# Reading a nanobody interface on the polyketide synthase FUM1

At the centre of this site is a helical glutamate that the binder grips with arginines from both its framework and CDR3. It belongs to the highly reducing polyketide synthase FUM1 of the Colletotrichum orbiculare species complex, and the sequence here may be just one domain of that enzyme.

Target: MSNEELSRAVRELSSNIVSLQSDETTSFLATHIGKTLCEFQLRREPGLDLQARLTDIGMDSLVSIEIRAWIRQWLGVDLATLENVGSGNLHKLAVTVQKRMMIAKHNSKT

Starting nanobody: DVQLQASGGGSVQAGGSLRLSCVASQNIFANSMVGWYRQVPGSQRERVALIIDDETYYAGSVEGRFTISRDNAKNSIYLQMNNLKPEDSAVYYCRAVTDRVYWGQGTQVTVSS

Folding the sequences together gives this model.
């Protein structure tokens, strides 16, 4: 899936609060963020473990800057440096992104 | 299809300098996250320098010695490497992130003590 196709899918998910807050959307986000992190590092892992620590799949201070810029550009969510992008696992990162999407949708009335 | 061609590697004594170039076959660097990575055989590819939103970021091991730059008119990015050390020896790869991730083929840098 290209980043443009992903961005379109995310816009569709964000059009409906029920779909946006679903566990299926959490898994979708976690999977695509994880694949992107692997592509940034030219790593190939047969299957993503959404519960593996981000540091175990290569997250560090520079990767966190890079993935935040990517998330902003293609998922439409601006994560502050202090929002703990580099800690936890893929599932937790996806929940953080999902939460920010829900906040943004609430604020974009009118 | 977009291709990245890295060049400028070679052999140099410790304390020397090299300038790496990466040219893109299409104008992609202006609107992308770009950077240089390096890899020693048997290790994972590591980040060296990035340009994101016109800001530069460096690995701690190279900060103050390496400078990344971009010339959009020439569809190119560069890595100026000064005060080279033997631990800088690696294959250096350029990378661009747009709709997808593009990697160059690599250029070998060898620093002898």
């Amino acid at each position: 899936m290209s980043n443009e196709e992903l961005s379109r899918a995310v816009r569709e998910l964000s059009s409906n609060i029920v779909s946006l807050q679903s566990d299926e959307t959490t898994s979708f986000l976690a999977t695509h963020i994880g694949k992107t992190l692997c592509e940034f590092q030219l790593r190939r892992e047969p299957g993503l473990d959404l519960q593996a620590r981000l540091t175990d799949i290569g997250m560090d201070s520079l990767v966190s800057i890079e993935i935040r810029a990517w998330i902003r550009q293609w998922l439409g969510v601006d994560l502050a440096t202090l929002e703990n992008v580099g800690s936890g696992n893929l599932h937790k990162l996806a929940v953080t992104v999902q939460k920010r999407m829900m906040i943004a949708k609430h604020n974009s009335k009118t | 299809d977009v291709q990245l061609q890295a060049s400028g590697g070679g052999s140099v004594q410790a304390g020397g300098s090299l300038r790496l170039s990466c040219v893109a076959s299409q104008n992609i660097f202006a609107n992308s996250m770009v950077g240089w990575y390096r890899q020693v055989p048997g290790s994972q590819r590591e980040r060296v320098a990035l340009i994101i939103d016109d800001e530069t970021y460096y690995a701690g091991s190279v900060e103050g010695r390496f400078t990344i730059s971009r010339d959009n008119a020439k569809n190119s990015i560069y890595l100026q490497m000064n005060n080279l050390k033997p631990e800088d020896s690696a294959v250096y790869y350029c990378r661009a992130v747009t709709d997808r991730v593009y990697w160059g083929q690599g250029t070998q840098v060898t620093v002898s003590s």

All structures and binding effects described here are inferred by computation, and none is measured. Numbering is sequential along each chain, without an antibody scheme.

That glutamate is target Glu66, salt-bridged to binder Arg47 and Arg95. Around it, the nanobody covers the target's hydrophobic Phe40, Leu42, Leu62 and Ile65. Binder Asp53 pairs with target Arg72, while CDR3 reaches the target's N-terminus. Each step is judged against the reference, the best design so far.

## 1. Asp99Ala

Asp99Ala is predicted to be neutral for binding. In CDR3, Asp99 hydrogen-bonds with target Asn3 and the backbone of Glu4, but also sits near Glu4's negative charge. Alanine gives up those bonds and simply rests against Glu4. Lost bonding and relieved repulsion may cancel, and Asp99 stays.

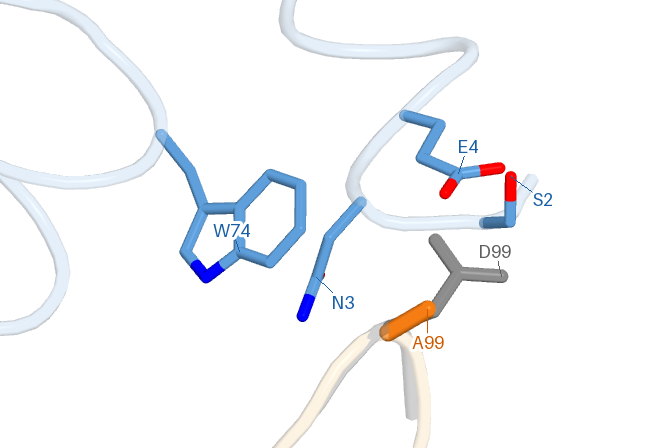
Asp99Ala beside target Ser2, Asn3, Glu4 and Trp74, with the old side chain gray, the new one orange and target residues blue. Dashes in these pictures mark polar contacts in a single prediction; the description keeps to bonds found in a majority of the models.

## 2. Leu50Ile

Leu50Ile is evaluated for its effect on binding, and the computed call is neutral. Leu50, in CDR2, only grazes target Leu62 and Glu66. Isoleucine settles more closely against Glu66, apparently too small a change to matter, so the reference stands.

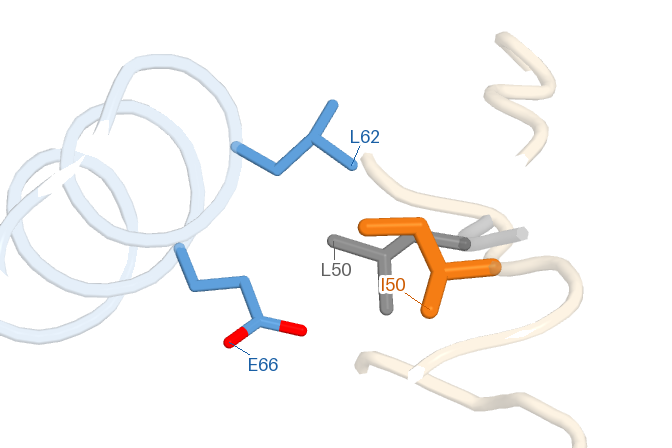
Leu50Ile with target Leu62 and Glu66.

## 3. Asp99Gln

For the Asp99Gln variant, the predicted strength of binding persists. Glutamine keeps the hydrogen bonds from its main chain to target Asn3 and lies against Glu4 without repelling it. It loses aspartate's side-chain bonds to the target backbone, however, which may offset that relief. The swap is set aside.

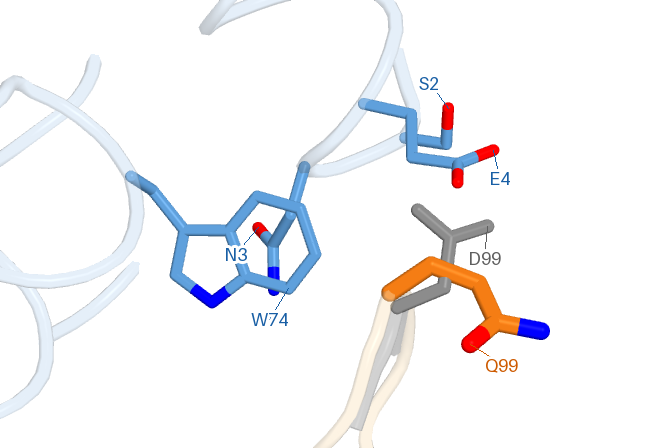
Asp99Gln with target Ser2, Asn3, Glu4 and Trp74.

## 4. Val101Leu

As long as Val101Leu is included, the binder is expected to outbind the reference. This CDR3 side chain shifts its contact from target Phe40 to Glu39, while binder Asp99 loses a bond to the backbone of target Asn3. Leucine's longer reach probably fits this helix better. Leu101 is carried forward.

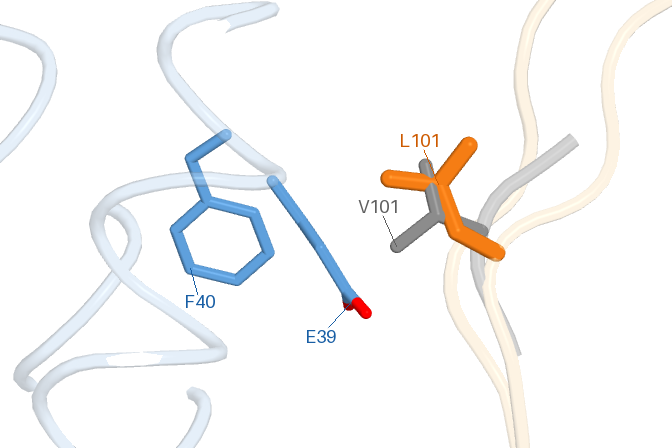
Val101Leu with target Glu39 and Phe40.

## 5. Arg95Gln and Thr98Asp

With Arg95Gln and Thr98Asp, predicted binding weakens. In the reference CDR3, Arg95 pairs with target Glu66, and the Thr98 backbone bonds to target Asn3 and Trp74. The variant cannot be placed reliably, so its contacts are unknown. Removing a positive charge and adding a negative one plausibly suits this acidic surface poorly, but the effects cannot be separated. Both swaps are dropped.

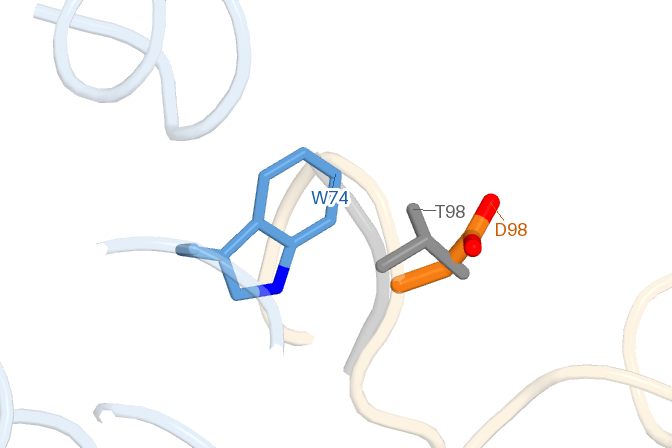
Thr98Asp with target Trp74.

## 6. Asp53Leu and Arg100Leu

Applied to this binder, Asp53Leu and Arg100Leu are together predicted to be detrimental to binding. Asp53, in CDR2, forms a salt bridge with target Arg72, whereas Arg100, in CDR3, only brushes target Asn3. No dependable model of the new complex emerges. Leucine cannot make that bridge, which is a possible cause, and neither swap is kept.

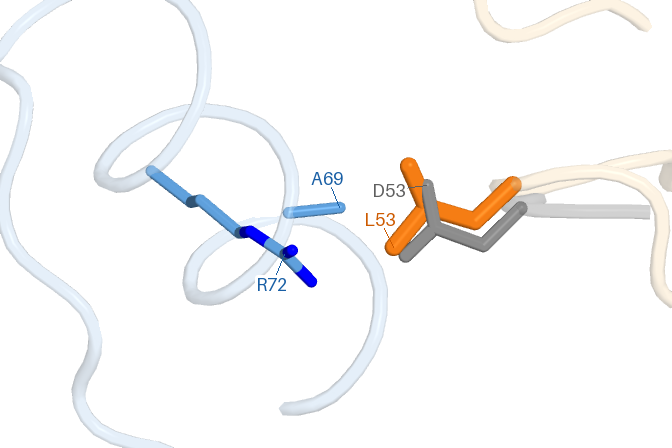
Asp53Leu with target Ala69 and Arg72.

## 7. Asp53Glu and Asp99Asn

The combination of Asp53Glu and Asp99Asn is predicted to be favorable for binding. The longer Glu53 keeps the bridge to target Arg72 and also lies against Ala69. Asn99 sheds the repulsion with target Glu4, retains the main-chain bonds to Asn3, and adds bonds to Ser2 and the backbone of Asn3 and Glu4. Elsewhere, binder Leu50 closes onto target Leu62, and binder Arg100 onto target Ser2.

Asparagine seems to offer aspartate's geometry without its charge, which neither alanine nor glutamine does. Still, the gain belongs to the pair, and both enter the reference.

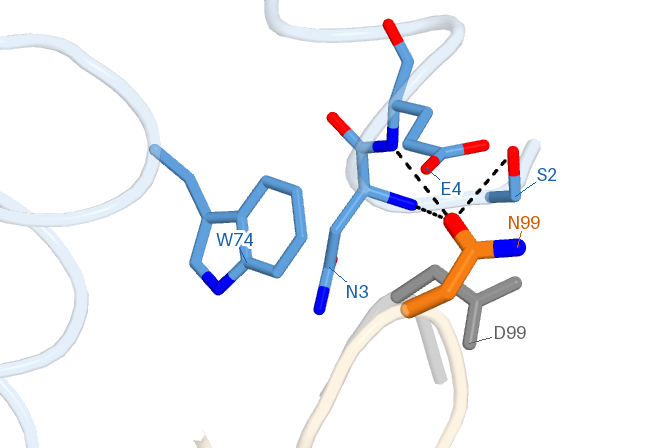
Asp99Asn with target Ser2, Asn3, Glu4 and Trp74.

## 8. Glu53Gln and Asn99Asp

Glu53Gln and Asn99Asp are evaluated together, and the computed call is strongly unfavorable. Gln53 loses the salt bridge and hardly reaches target Ala69 or Arg72. Asp99 keeps asparagine's hydrogen bonds but puts negative charge back beside target Glu4. Among other shifts, binder Arg47 trades target Glu66 for Asp60. Lost attraction and renewed repulsion probably add up, and the reference keeps Glu53 and Asn99.

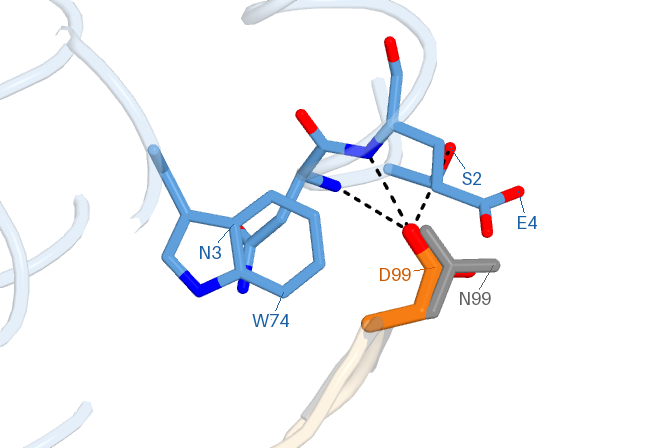
Asn99Asp with target Ser2, Asn3, Glu4 and Trp74.

## 9. Leu50Ile and Leu101Tyr

For the variant with Leu50Ile and Leu101Tyr, the predicted strength of binding shrinks. Both positions keep their target partners, Leu62 and Glu66 for residue 50 and Glu39 for residue 101. The interface shifts elsewhere: notably, binder Arg95 leaves target Glu66 and bonds to the Glu39 backbone. Since Leu50Ile is neutral in step 2, tyrosine's bulk is the likelier cause, although the background has changed. Both leucines stay.

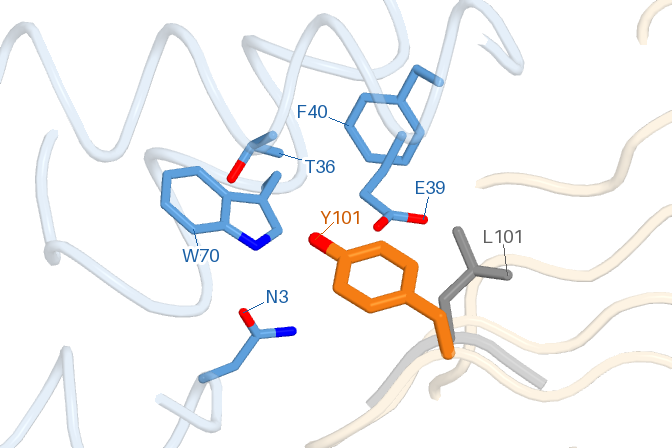
Leu101Tyr with target Asn3, Thr36, Glu39, Phe40 and Trp70.

## 10. Tyr57Gln

As long as Tyr57Gln is included, the binder is expected to underperform the reference. Tyr57, in CDR2, spans target Leu62 and Ile65, while glutamine reaches only Leu62. A broad ring presumably covers this hydrophobic helix face better than a flexible amide, and tyrosine is retained.

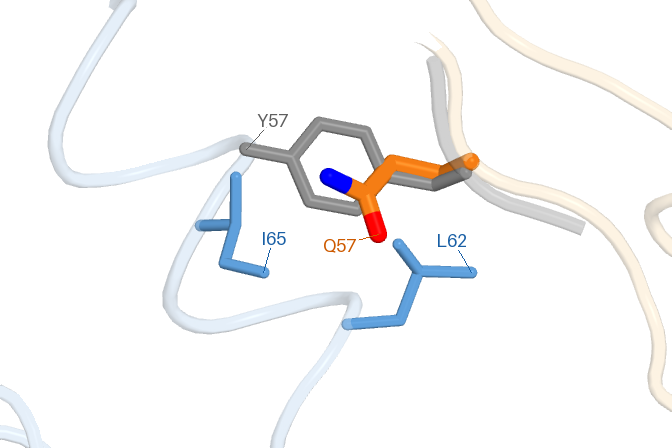
Tyr57Gln with target Leu62 and Ile65.

## 11. Leu101Asp

With Leu101Asp, modelled binding weakens. Leucine rests on target Glu39, but aspartate finds no lasting contact, probably because it is short and shares that residue's charge. Binder Arg95 also loses its bridge to target Glu66, and binder Asn99 some of its bonding to target Asn3. Leu101 remains.

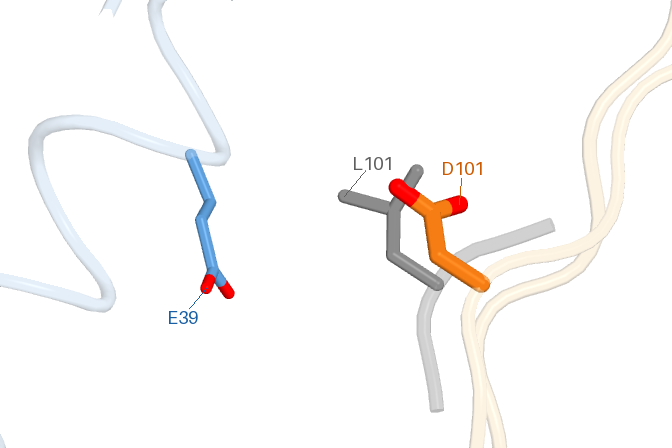
Leu101Asp with target Glu39.

## 12. Met33Arg

Applied to this binder, Met33Arg is predicted to be severely detrimental to binding. Met33, in CDR1, nestles against target Phe40 and Glu66. Arginine might seem a natural partner for the glutamate, yet the variant has no trustworthy bound arrangement. With binder Arg47 and Arg95 already engaging it, another large cation may be hard to accommodate. Methionine stays.

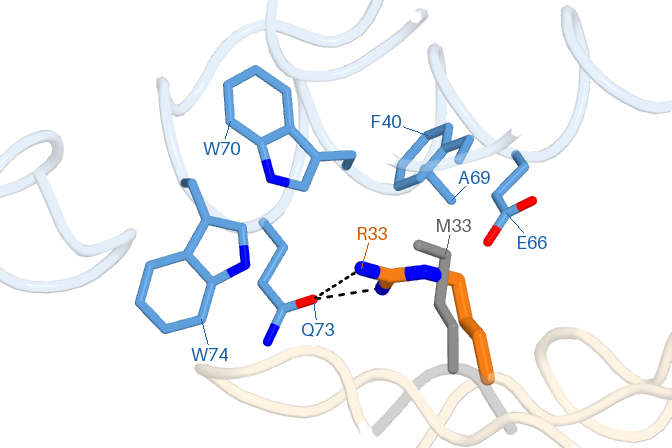
Met33Arg with target Phe40, Glu66, Ala69, Trp70, Gln73 and Trp74.

## 13. Arg100Leu

Arg100Leu is predicted to be neutral for binding. Either side chain leans on target Ser2, so the charge appears dispensable. This also points to Asp53Leu as the trouble in step 6, though on an earlier background. The reference keeps Arg100.

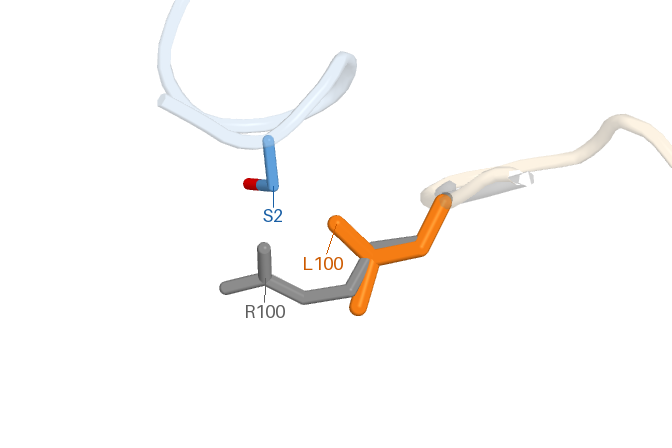
Arg100Leu with target Ser2.

## 14. Leu50Trp and Val97Ile

Leu50Trp and Val97Ile are assessed as a pair, and the prediction for binding is strongly unfavorable. In the reference, Leu50 lies against target Leu62 and Glu66, and Val97, in CDR3, against target Phe40. The variant's placement is too uncertain to read contacts from. Both swaps add bulk at the centre of the interface, so crowding by either is plausible. Neither is adopted.

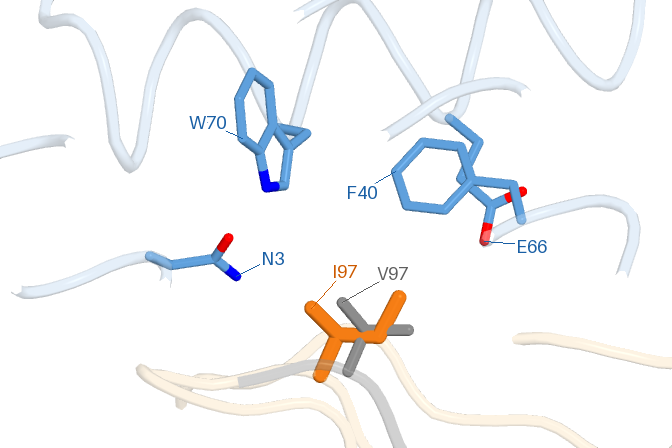
Val97Ile with target Asn3, Phe40, Glu66 and Trp70.

## 15. Thr98Gly

For the Thr98Gly variant, the predicted strength of binding grows. This CDR3 residue bonds to target Asn3 through its backbone both before and after, so the contacts do not explain the gain. Glycine may let the loop adopt a less strained conformation. Gly98 joins the reference.

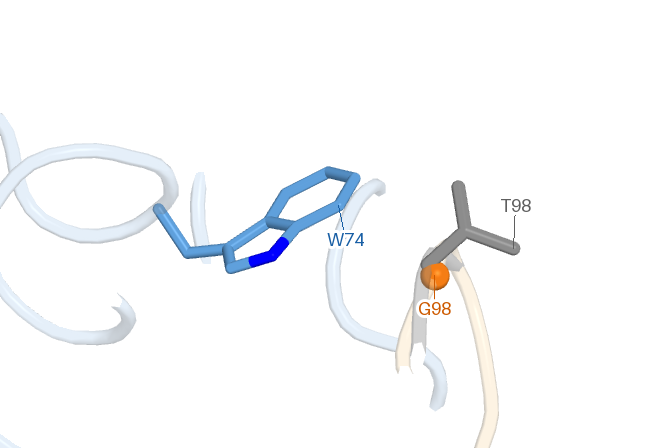
Thr98Gly with target Trp74.

## 16. Tyr58Leu

With Tyr58Leu included, the binder is expected to track the reference closely. Unlike its CDR2 neighbour Tyr57, this position makes no sustained contact with the target as either tyrosine or leucine, which probably explains the indifference. Tyr58 stays.

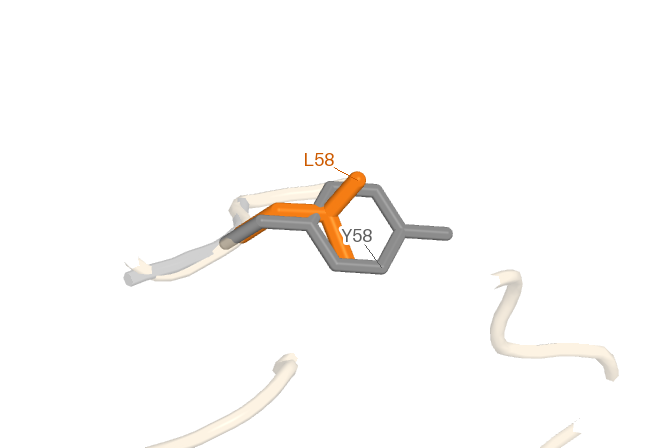
Tyr58Leu, with no target residue close enough to be drawn.

## What this target wants

The best design overall carries Asp53Glu, Thr98Gly, Asp99Asn and Val101Leu. It is predicted to bind far better than the starting nanobody, and its interface is modelled with confidence.

Final design: DVQLQASGGGSVQAGGSLRLSCVASQNIFANSMVGWYRQVPGSQRERVALIIEDETYYAGSVEGRFTISRDNAKNSIYLQMNNLKPEDSAVYYCRAVGNRLYWGQGTQVTVSS

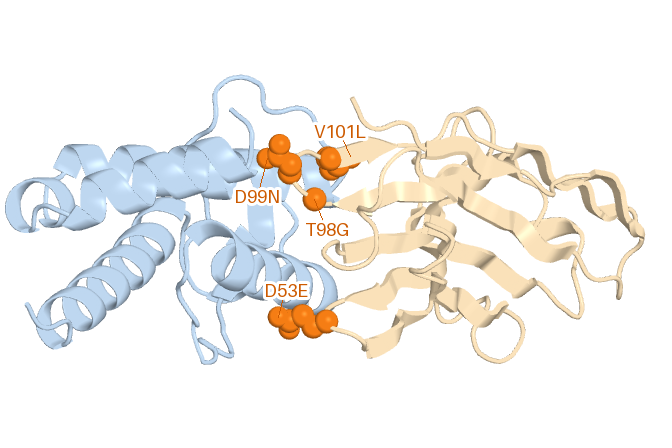
The final complex, with the target pale blue, the binder pale orange and side chains that differ from the start as orange spheres.

At the centre, the predictions favor keeping binder Arg47 and Arg95 on target Glu66, surrounded by moderately sized hydrophobic side chains. Binder Met33 and Val97 cover target Phe40, while binder Leu50, Ile52 and the Tyr57 ring cover the target's Leu62 and Ile65 patch. Framework Tyr37, Arg45 and Trp103 surround target Leu42, although no step tests them.

Around that core, the predictions favor a glutamate at binder position 53 for target Arg72, and a leucine at 101 against target Glu39. Facing the target's N-terminus, they favor glycine at 98 and a short, neutral, hydrogen-bonding asparagine at 99, with the evidence for Glu53 and Asn99 coming from paired swaps. Binder positions 58 and 100 tolerate leucine.

The predictions argue against placing acids near target Glu4 or Glu39, giving up the salt bridges to target Glu66 and Arg72, uncovering target Ile65, or pushing extra bulk or charge into the packed centre.